Designing a nanobody against primosomal replication protein N

The target was primosomal replication protein N from a Gammaproteobacteria bacterium: MTDVPANVLVIEGLVVQPPEIRVSPAGIPISRFAIEHLSMCEEAGLPREVRFRLAVVATGEDLRPQVAELQAGRRIRVQGFLARAGFRSAEHSLVLHAQSIEILHDANR

The starting binder was a nanobody (VHH): EVQLVESGGGLVQTGDSLRLSCAASGSTFSISQMAWFRQAPGKQRELVARVGSGGSTSYADFAKVRFTISRDTAKQTVYLQMSSLRPEDTAVYYCAVVVGLTIYWGQGTQVTVSS

Folding the sequences together gives this model.
Amino acid sequence: MTDVPANVLVIEGLVVQPPEIRVSPAGIPISRFAIEHLSMCEEAGLPREVRFRLAVVATGEDLRPQVAELQAGRRIRVQGFLARAGFRSAEHSLVLHAQSIEILHDANR
Amino acid sequence: EVQLVESGGGLVQTGDSLRLSCAASGSTFSISQMAWFRQAPGKQRELVARVGSGGSTSYADFAKVRFTISRDTAKQTVYLQMSSLRPEDTAVYYCAVVVGLTIYWGQGTQVTVSS
Repeated sequence: MTDVPANVLVIEGLVVQPPEIRVSPAGIPISRFAIEHLSMCEEAGLPREVRFRLAVVATGEDLRPQVAELQAGRRIRVQGFLARAGFRSAEHSLVLHAQSIEILHDANR
Repeated sequence: EVQLVESGGGLVQTGDSLRLSCAASGSTFSISQMAWFRQAPGKQRELVARVGSGGSTSYADFAKVRFTISRDTAKQTVYLQMSSLRPEDTAVYYCAVVVGLTIYWGQGTQVTVSS
């Protein structure tokens, strides 16, 4: 068993806009985009419609193939960890740092 | 535009089983979630069960033992197998599907369980 603190999020959504891609001074690609999530959940016995946007950053070469497929409306599943959006961000502004991205294709394709 | 058609409801006795069906047609690509809800007279609509595109399911506490949700992706159809029915299961049962950023609802099918 591991005692490391958990910080893992797996979430599905539709890509809001094509990623903004920049390259760091060290030559590392950094892609920024957002997903919009919609699901029907239950909380304390009550139905909940859950809709929100979540900022995602994908860093490094390993994710480049998946990032190249991202366009508005593409349905994806992202796994990663949460971190604050930056040193100027509000204390509760969070970004999902992607560790894996799965493109979810329609059944009729 | 998605249309949903529920079927399989009816009048049954305590202890009976029923299988509800809900077929989705129209622009059904990218269905991420299908679900069953129910609404008894004088009560708020409540979730019964849901199933995701990868087959993951979850159930309300009252449904965990007696009800099973399943999905036929080829037919774009969701089912609710209900067993050991009780009078308190009497309600209109609605199917719902999430397509992209829109939720579509069926018109509902009545289930009535007599004692």

Residues are numbered sequentially along each chain, without an antibody numbering scheme. All structures and outcomes here are computed predictions, untested by experiment.

The site spanned several target strands and a loop near the C-terminus. The target's Met40 lay against the binder's Gln33, Phe37, Arg50, Ala96, Val98 and Ile103. CDR3 also met the target's Glu36, Leu38, Glu49 and Arg51, while CDR1 reached its Arg75 and Asp106. Each mutant carried changes to the binder and was compared with the parent, the best design up to that point.

1. Ser32Thr/Gly100Ala/Leu101Pro was predicted to be severely damaging, and no reliable complex emerged. Ser32 in CDR1 had rested on the target's Arg75, while Leu101 in CDR3 had packed against its Glu36 and made a backbone hydrogen bond to its Arg51. Proline restricts the backbone and lacks an amide hydrogen, so it may have disturbed that arrangement.

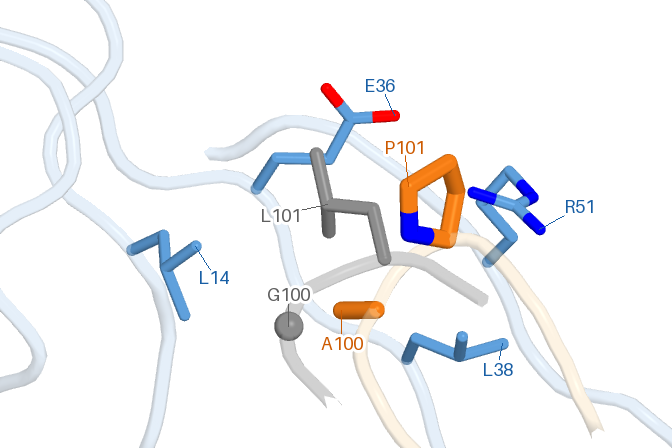
Leu101Pro and Gly100Ala overlaid on the parent's pose near target Leu14, Glu36, Leu38 and Arg51, with old side chains gray, new ones orange and target residues blue. Each close-up shows one of several predicted models, with close polar atoms joined by dashes; some don't hold up in repeat predictions, and the text doesn't count them.

2. Phe29Trp/Gly100Asp/Leu101Ile greatly underperformed in silico, leaving the pose uncertain. Phe29 in CDR1 had lain against the target's Asp106, and Gly100 had grazed its Leu14 and Leu38. A larger ring, a charge beside leucines or a β-branched residue at 101 could each have been responsible.

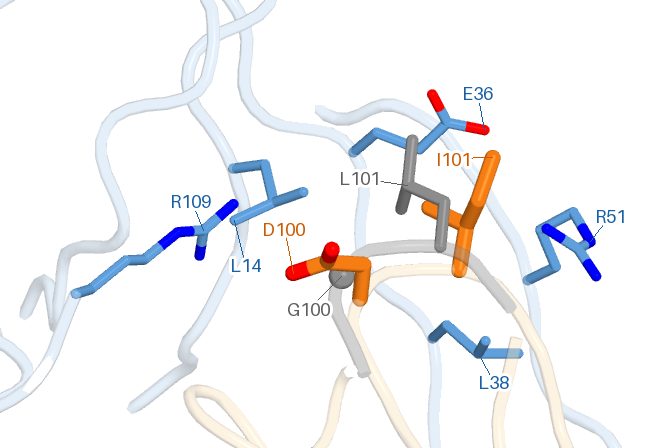
Leu101Ile and Gly100Asp near target Leu14, Glu36, Leu38 and Arg51.

3. With Ile31Val/Ser53Asp/Thr102Pro, the modelled interaction became far weaker and lacked a dependable pose. Ser53 in CDR2 had hydrogen-bonded to the target's Arg75; the other two residues had only brushed the target. Aspartate might have paired with that arginine, but any benefit was hidden, perhaps by proline distorting CDR3.

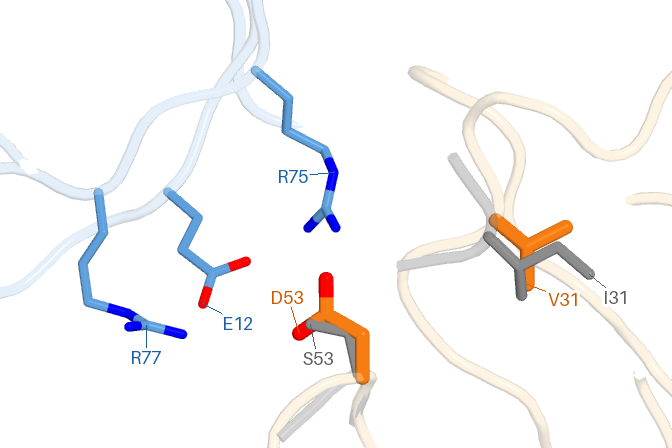
Ser53Asp and Ile31Val overlaid on the parent's pose near target Glu12, Arg75 and Arg77.

4. Phe29His/Ser30Thr/Gly100Arg was predicted to be advantageous and became the parent. His29 kept the packing on the target's Asp106 and added a hydrogen bond that phenylalanine cannot make. Thr30 retained the backbone bond to Asp106, packed against the target's Arg75 and bonded to the backbone of its Ala107. Arg100 lay along the target's Leu14 and hydrogen-bonded to the backbone of its Gly73. These gains apparently outweighed the loss of the binder's Ser32 and Ser53 contacts with Arg75, although no one change could be credited.

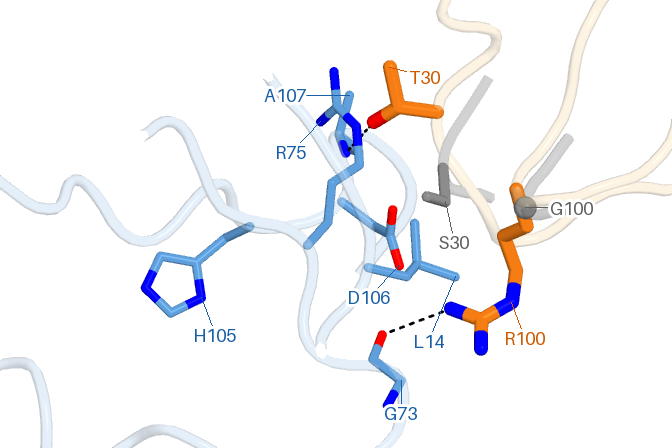
Ser30Thr and Gly100Arg with target Leu14, Gly73, Arg75, Asp106 and Ala107.

5. Ser27Arg/Thr28Ile/Val98Arg was predicted to destabilize the complex greatly, and the binder could not be placed with confidence. In CDR1, Ser27 had made a backbone hydrogen bond to the target's Asn108, which Thr28 had skimmed. Val98 had packed on the target's Leu38 and Met40, a nonpolar surface probably ill suited to a long, charged side chain.

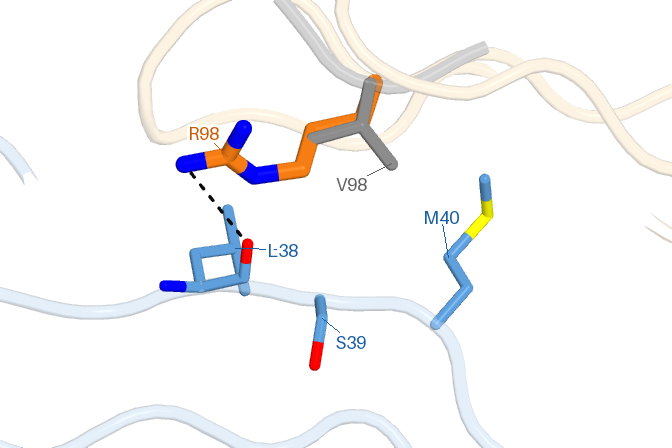
Val98Arg beside target Leu38, Ser39 and Met40.

6. His29Tyr/Arg100Gly/Thr102Arg underperformed badly in silico, with no trustworthy pose. Glycine removed the side chain that had reached the target's Leu14 and Gly73, while tyrosine replaced the histidine bonded to its Asp106. The arginine at 102, a position at the edge of the target's Leu38, evidently did not compensate.

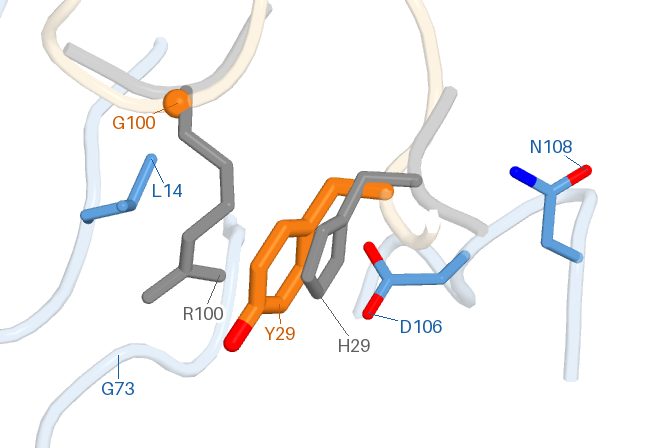
Arg100Gly and His29Tyr near target Leu14, Gly73, Asp106 and Asn108.

7. Ala35Ile made the modelled interaction stronger and was carried forward. Alanine at this CDR1 position had made no consistent contact, whereas isoleucine packed against the target's Met40. The longer aliphatic side chain probably filled space beside the methionine, and here the gain belonged to a single change.

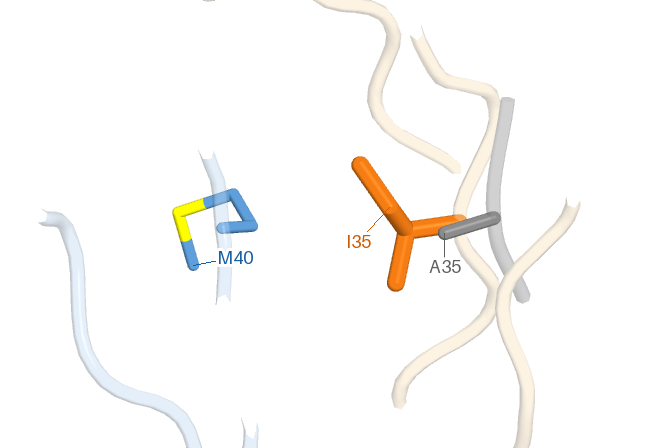
Ala35Ile beside target Met40.

8. Thr30Gln/Ile35Tyr/Arg100Gln was predicted to be highly damaging and yielded no convincing complex. It replaced residues contacting the target's Asp106, Met40 and Gly73, respectively. Tyrosine may have been too large for the space isoleucine occupied, but the glutamines could equally have been at fault.

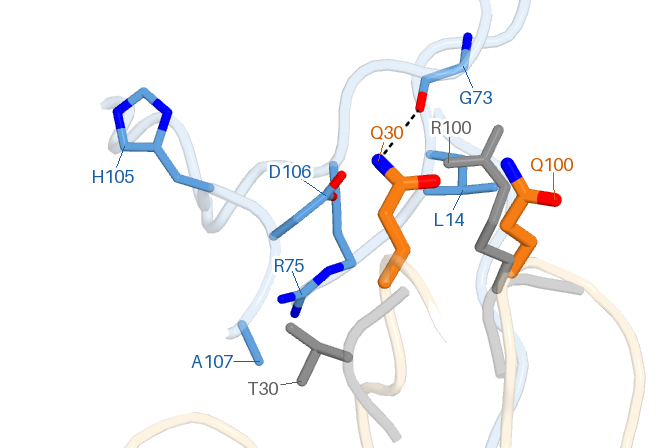
Thr30Gln and Arg100Gln near target Leu14, Gly73, Arg75 and Asp106.

9. His29Val/Thr30Ile/Leu101Thr made the modelled interaction much weaker, and the pose was unresolved. Neither valine nor isoleucine could supply the side-chain hydrogen bonds that His29 and Thr30 had made to the target's Asp106. Threonine also offered less nonpolar surface than Leu101, which in the parent packed on the target's Leu14 and Glu36.

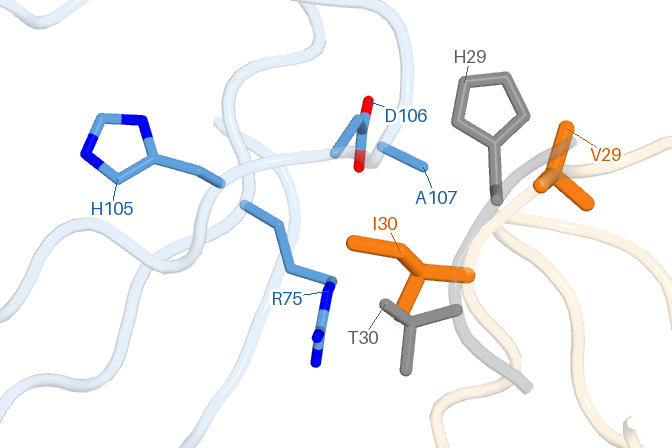
Thr30Ile and His29Val near target Arg75, His105, Asp106 and Ala107.

10. Thr30Phe underperformed the parent in silico. The ring packed on the target's Arg75 and Asp106, and the backbone hydrogen bond survived, but the side-chain bond to Asp106 disappeared. Extra packing seemed a poor substitute for a hydroxyl beside this carboxylate.

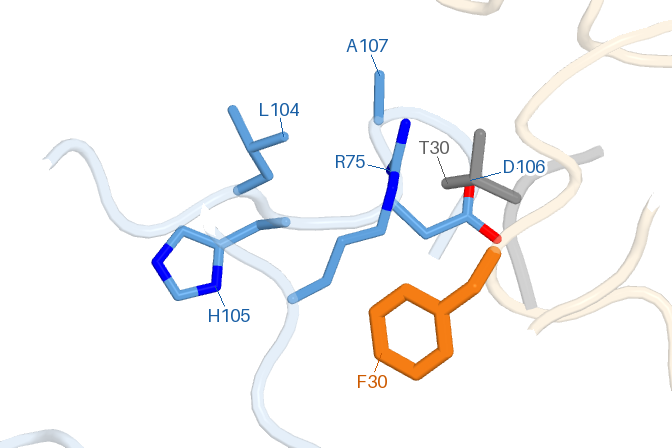
Thr30Phe with target Arg75, His105, Asp106 and Ala107.

11. Thr30Phe/Val98Trp/Leu101Phe was predicted to destabilize the complex severely, giving no credible pose. Besides removing the Thr30 hydroxyl again, it put aromatic rings where Val98 had met the target's Leu38 and Leu101 its Leu14 and Glu36. The loss exceeded that from Thr30Phe alone, suggesting that CDR3 accommodated the added bulk poorly.

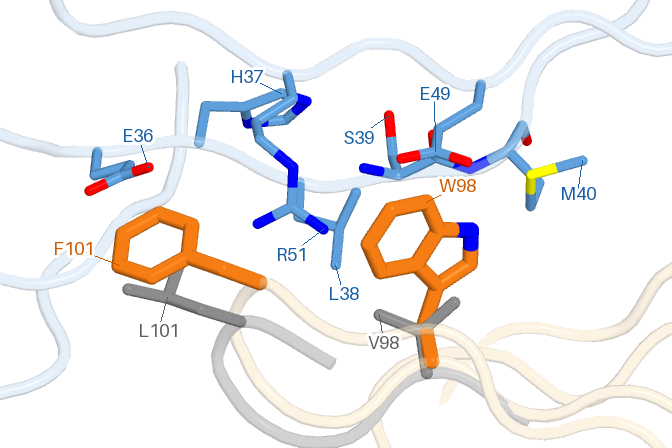
Leu101Phe and Val98Trp overlaid on the parent's pose near target Glu36, Leu38, Met40 and Arg51.

12. Arg100Glu was predicted to be damaging. Glutamate still packed on the target's Leu14 but lost the hydrogen bond to the backbone of its Gly73. Arginine can donate to a backbone carbonyl and a carboxylate cannot, which plausibly explained the difference, although the charge was also reversed.

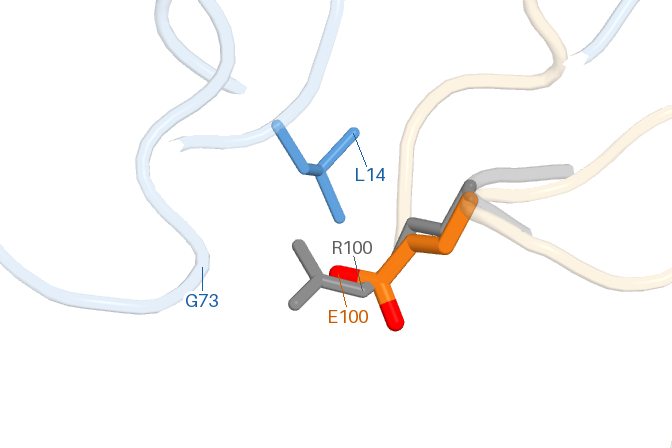
Arg100Glu with target Leu14 and Gly73.

13. For Thr30Ile/Tyr59Ile/Leu101Phe, the modelled interaction got weaker. Ile30 packed along the target's His105, Asp106 and Ala107 and kept a backbone bond, but lost the side-chain bond to Asp106 and the contact with target Arg75. Phe101 reproduced leucine's contacts, and position 59 in CDR2 had no steady contact before or after. The binder's Thr28 and Gln76 gained hydrogen bonds to the target's Asn108, and Arg100 formed a salt bridge with Asp106, yet these did not offset the loss.

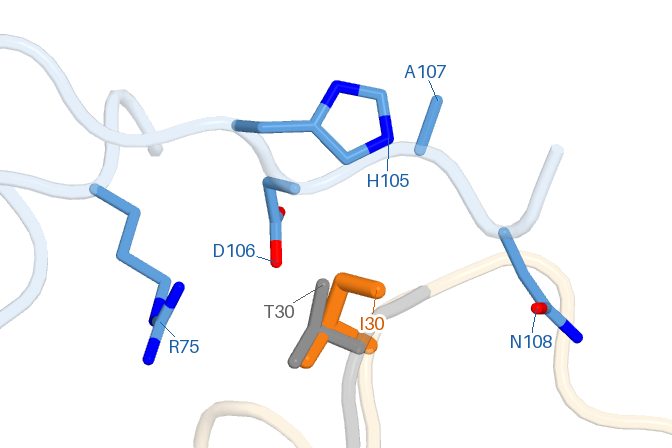
Thr30Ile with target Arg75, His105, Asp106, Ala107 and Asn108.

14. Arg50Met/Tyr59Ile/Val98Ile outperformed the parent in silico and replaced it. In CDR2, Met50 traded arginine's hydrogen bond to the backbone of target Met40 for packing on that residue. Ile98 kept the contact with the target's Leu38 and extended to its Ser39, while Ile59 made no lasting contact. The binder's framework Leu47 gained packing on the target's Glu42, and its Ile103 lost touch with Met40. A better nonpolar fit was a plausible cause, but the changes were not tested separately.

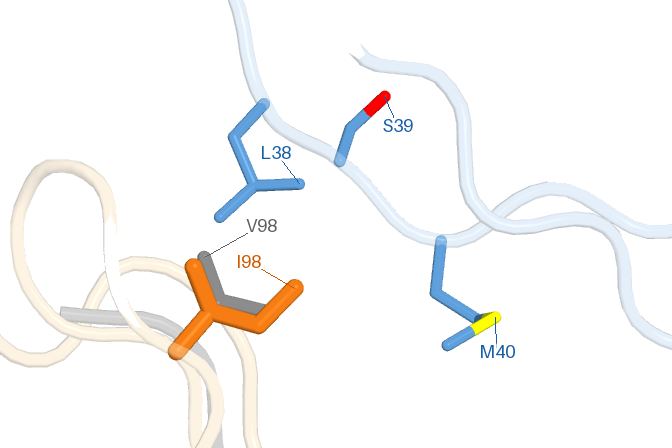
Val98Ile beside target Leu38, Ser39 and Met40.

15. Ile98Tyr was predicted to be very damaging, with no reliable placement of the binder. Isoleucine had fitted against the target's Leu38 and Ser39. Together with the mutants carrying arginine or tryptophan here, this single change suggested room for only a compact side chain.

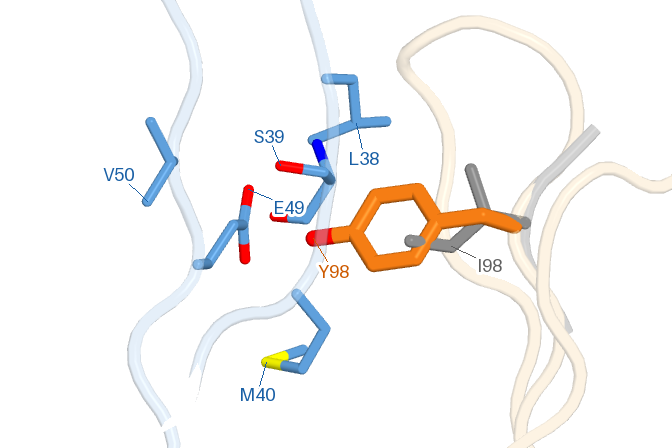
Ile98Tyr overlaid on the parent's pose near target Leu38, Ser39, Met40 and Glu49.

16. His29Asp/Thr30Gly/Ile35Ala was predicted to destabilize the complex greatly, and the pose shifted. Both 29 and 30 lost their bonds to the target's Asp106, which Asp29 may have repelled: it merely grazed target Asn108, and Gly30 made no stable contact. Ala35 still touched the target's Met40, but the binder's Phe37 left target Pro47 and Arg100 left target Leu14, while its Leu47 and Met50 found new partners.

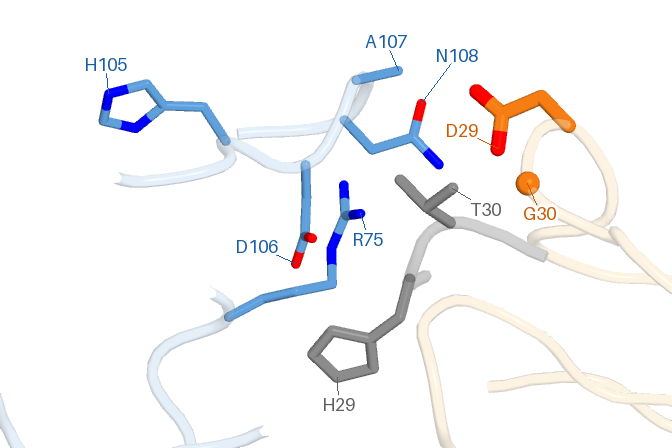
Thr30Gly and His29Asp near target Arg75, Asp106, Ala107 and Asn108.

17. Leu101Phe alone underperformed by a wide margin in silico. Like leucine, phenylalanine packed on the target's Leu14 and Glu36 and kept the backbone bond to its Arg51. The contacts therefore did not explain the loss.

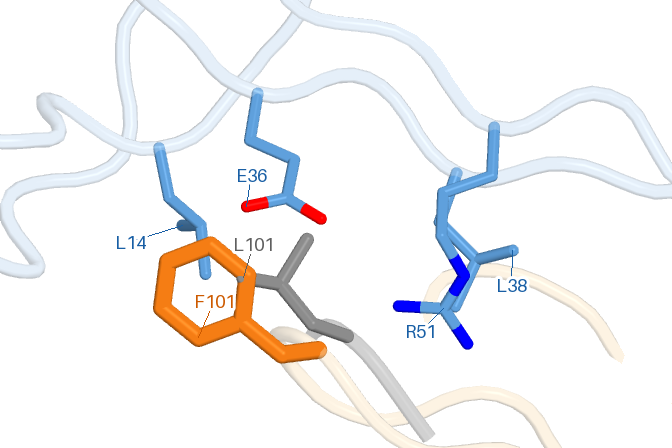
Leu101Phe with target Leu14, Glu36, Leu38 and Arg51.

18. Thr28Ser was predicted to be tolerated, leaving the outcome essentially unchanged, and the parent was retained. Threonine had lightly touched the target's Asp106 and Asn108, whereas Ser28 made a backbone hydrogen bond to Asn108. This peripheral bond appeared to add little.

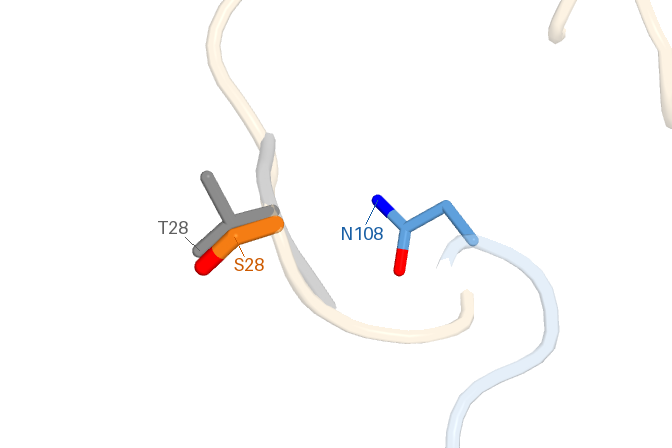
Thr28Ser beside target Asn108.

The best design was mutant 14, which carried Phe29His/Ser30Thr/Ala35Ile/Arg50Met/Tyr59Ile/Val98Ile/Gly100Arg. It far outperformed the starting nanobody in silico, and its interface was predicted with confidence.

Its sequence was: EVQLVESGGGLVQTGDSLRLSCAASGSTHTISQMIWFRQAPGKQRELVAMVGSGGSTSIADFAKVRFTISRDTAKQTVYLQMSSLRPEDTAVYYCAVIVRLTIYWGQGTQVTVSS

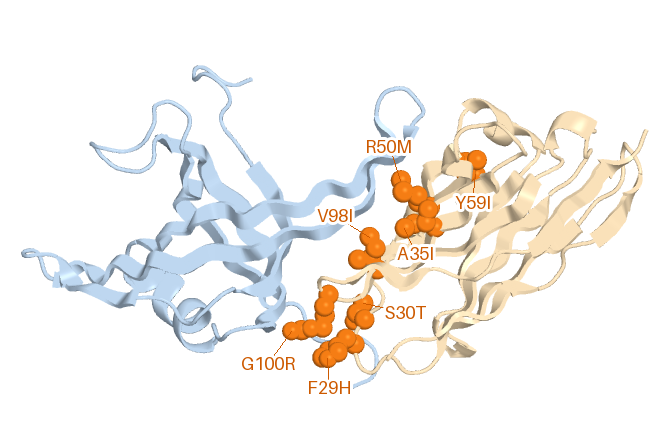
The final complex, with the target pale blue, the binder pale orange and side chains differing from the start shown as orange spheres.

The predictions favored a largely nonpolar cradle for the target's Met40, formed by the binder's Ile35, Phe37 and Met50, with Gln33 bonding to the methionine's backbone. Framework Phe37 and Leu47 covered the target's Pro47, and Ile98 and Ile103 met its Leu38. Leucine was preferred at binder position 101, packing on the target's Leu14 and Glu36 with a backbone bond to its Arg51. Around this core, the predictions favored hydrogen-bond donors: His29 and Thr30 for the target's Asp106, and Arg100 to reach across its Leu14 to the Gly73 backbone.

Single changes argued against phenylalanine at binder positions 30 and 101, tyrosine at 98 and glutamate at 100. Proline in CDR3, aspartate at 29 and tyrosine at 35 were also suspect, though seen only in combinations. Overall, the models favored closely fitting aliphatic side chains in the core and well-placed donors around it over added bulk.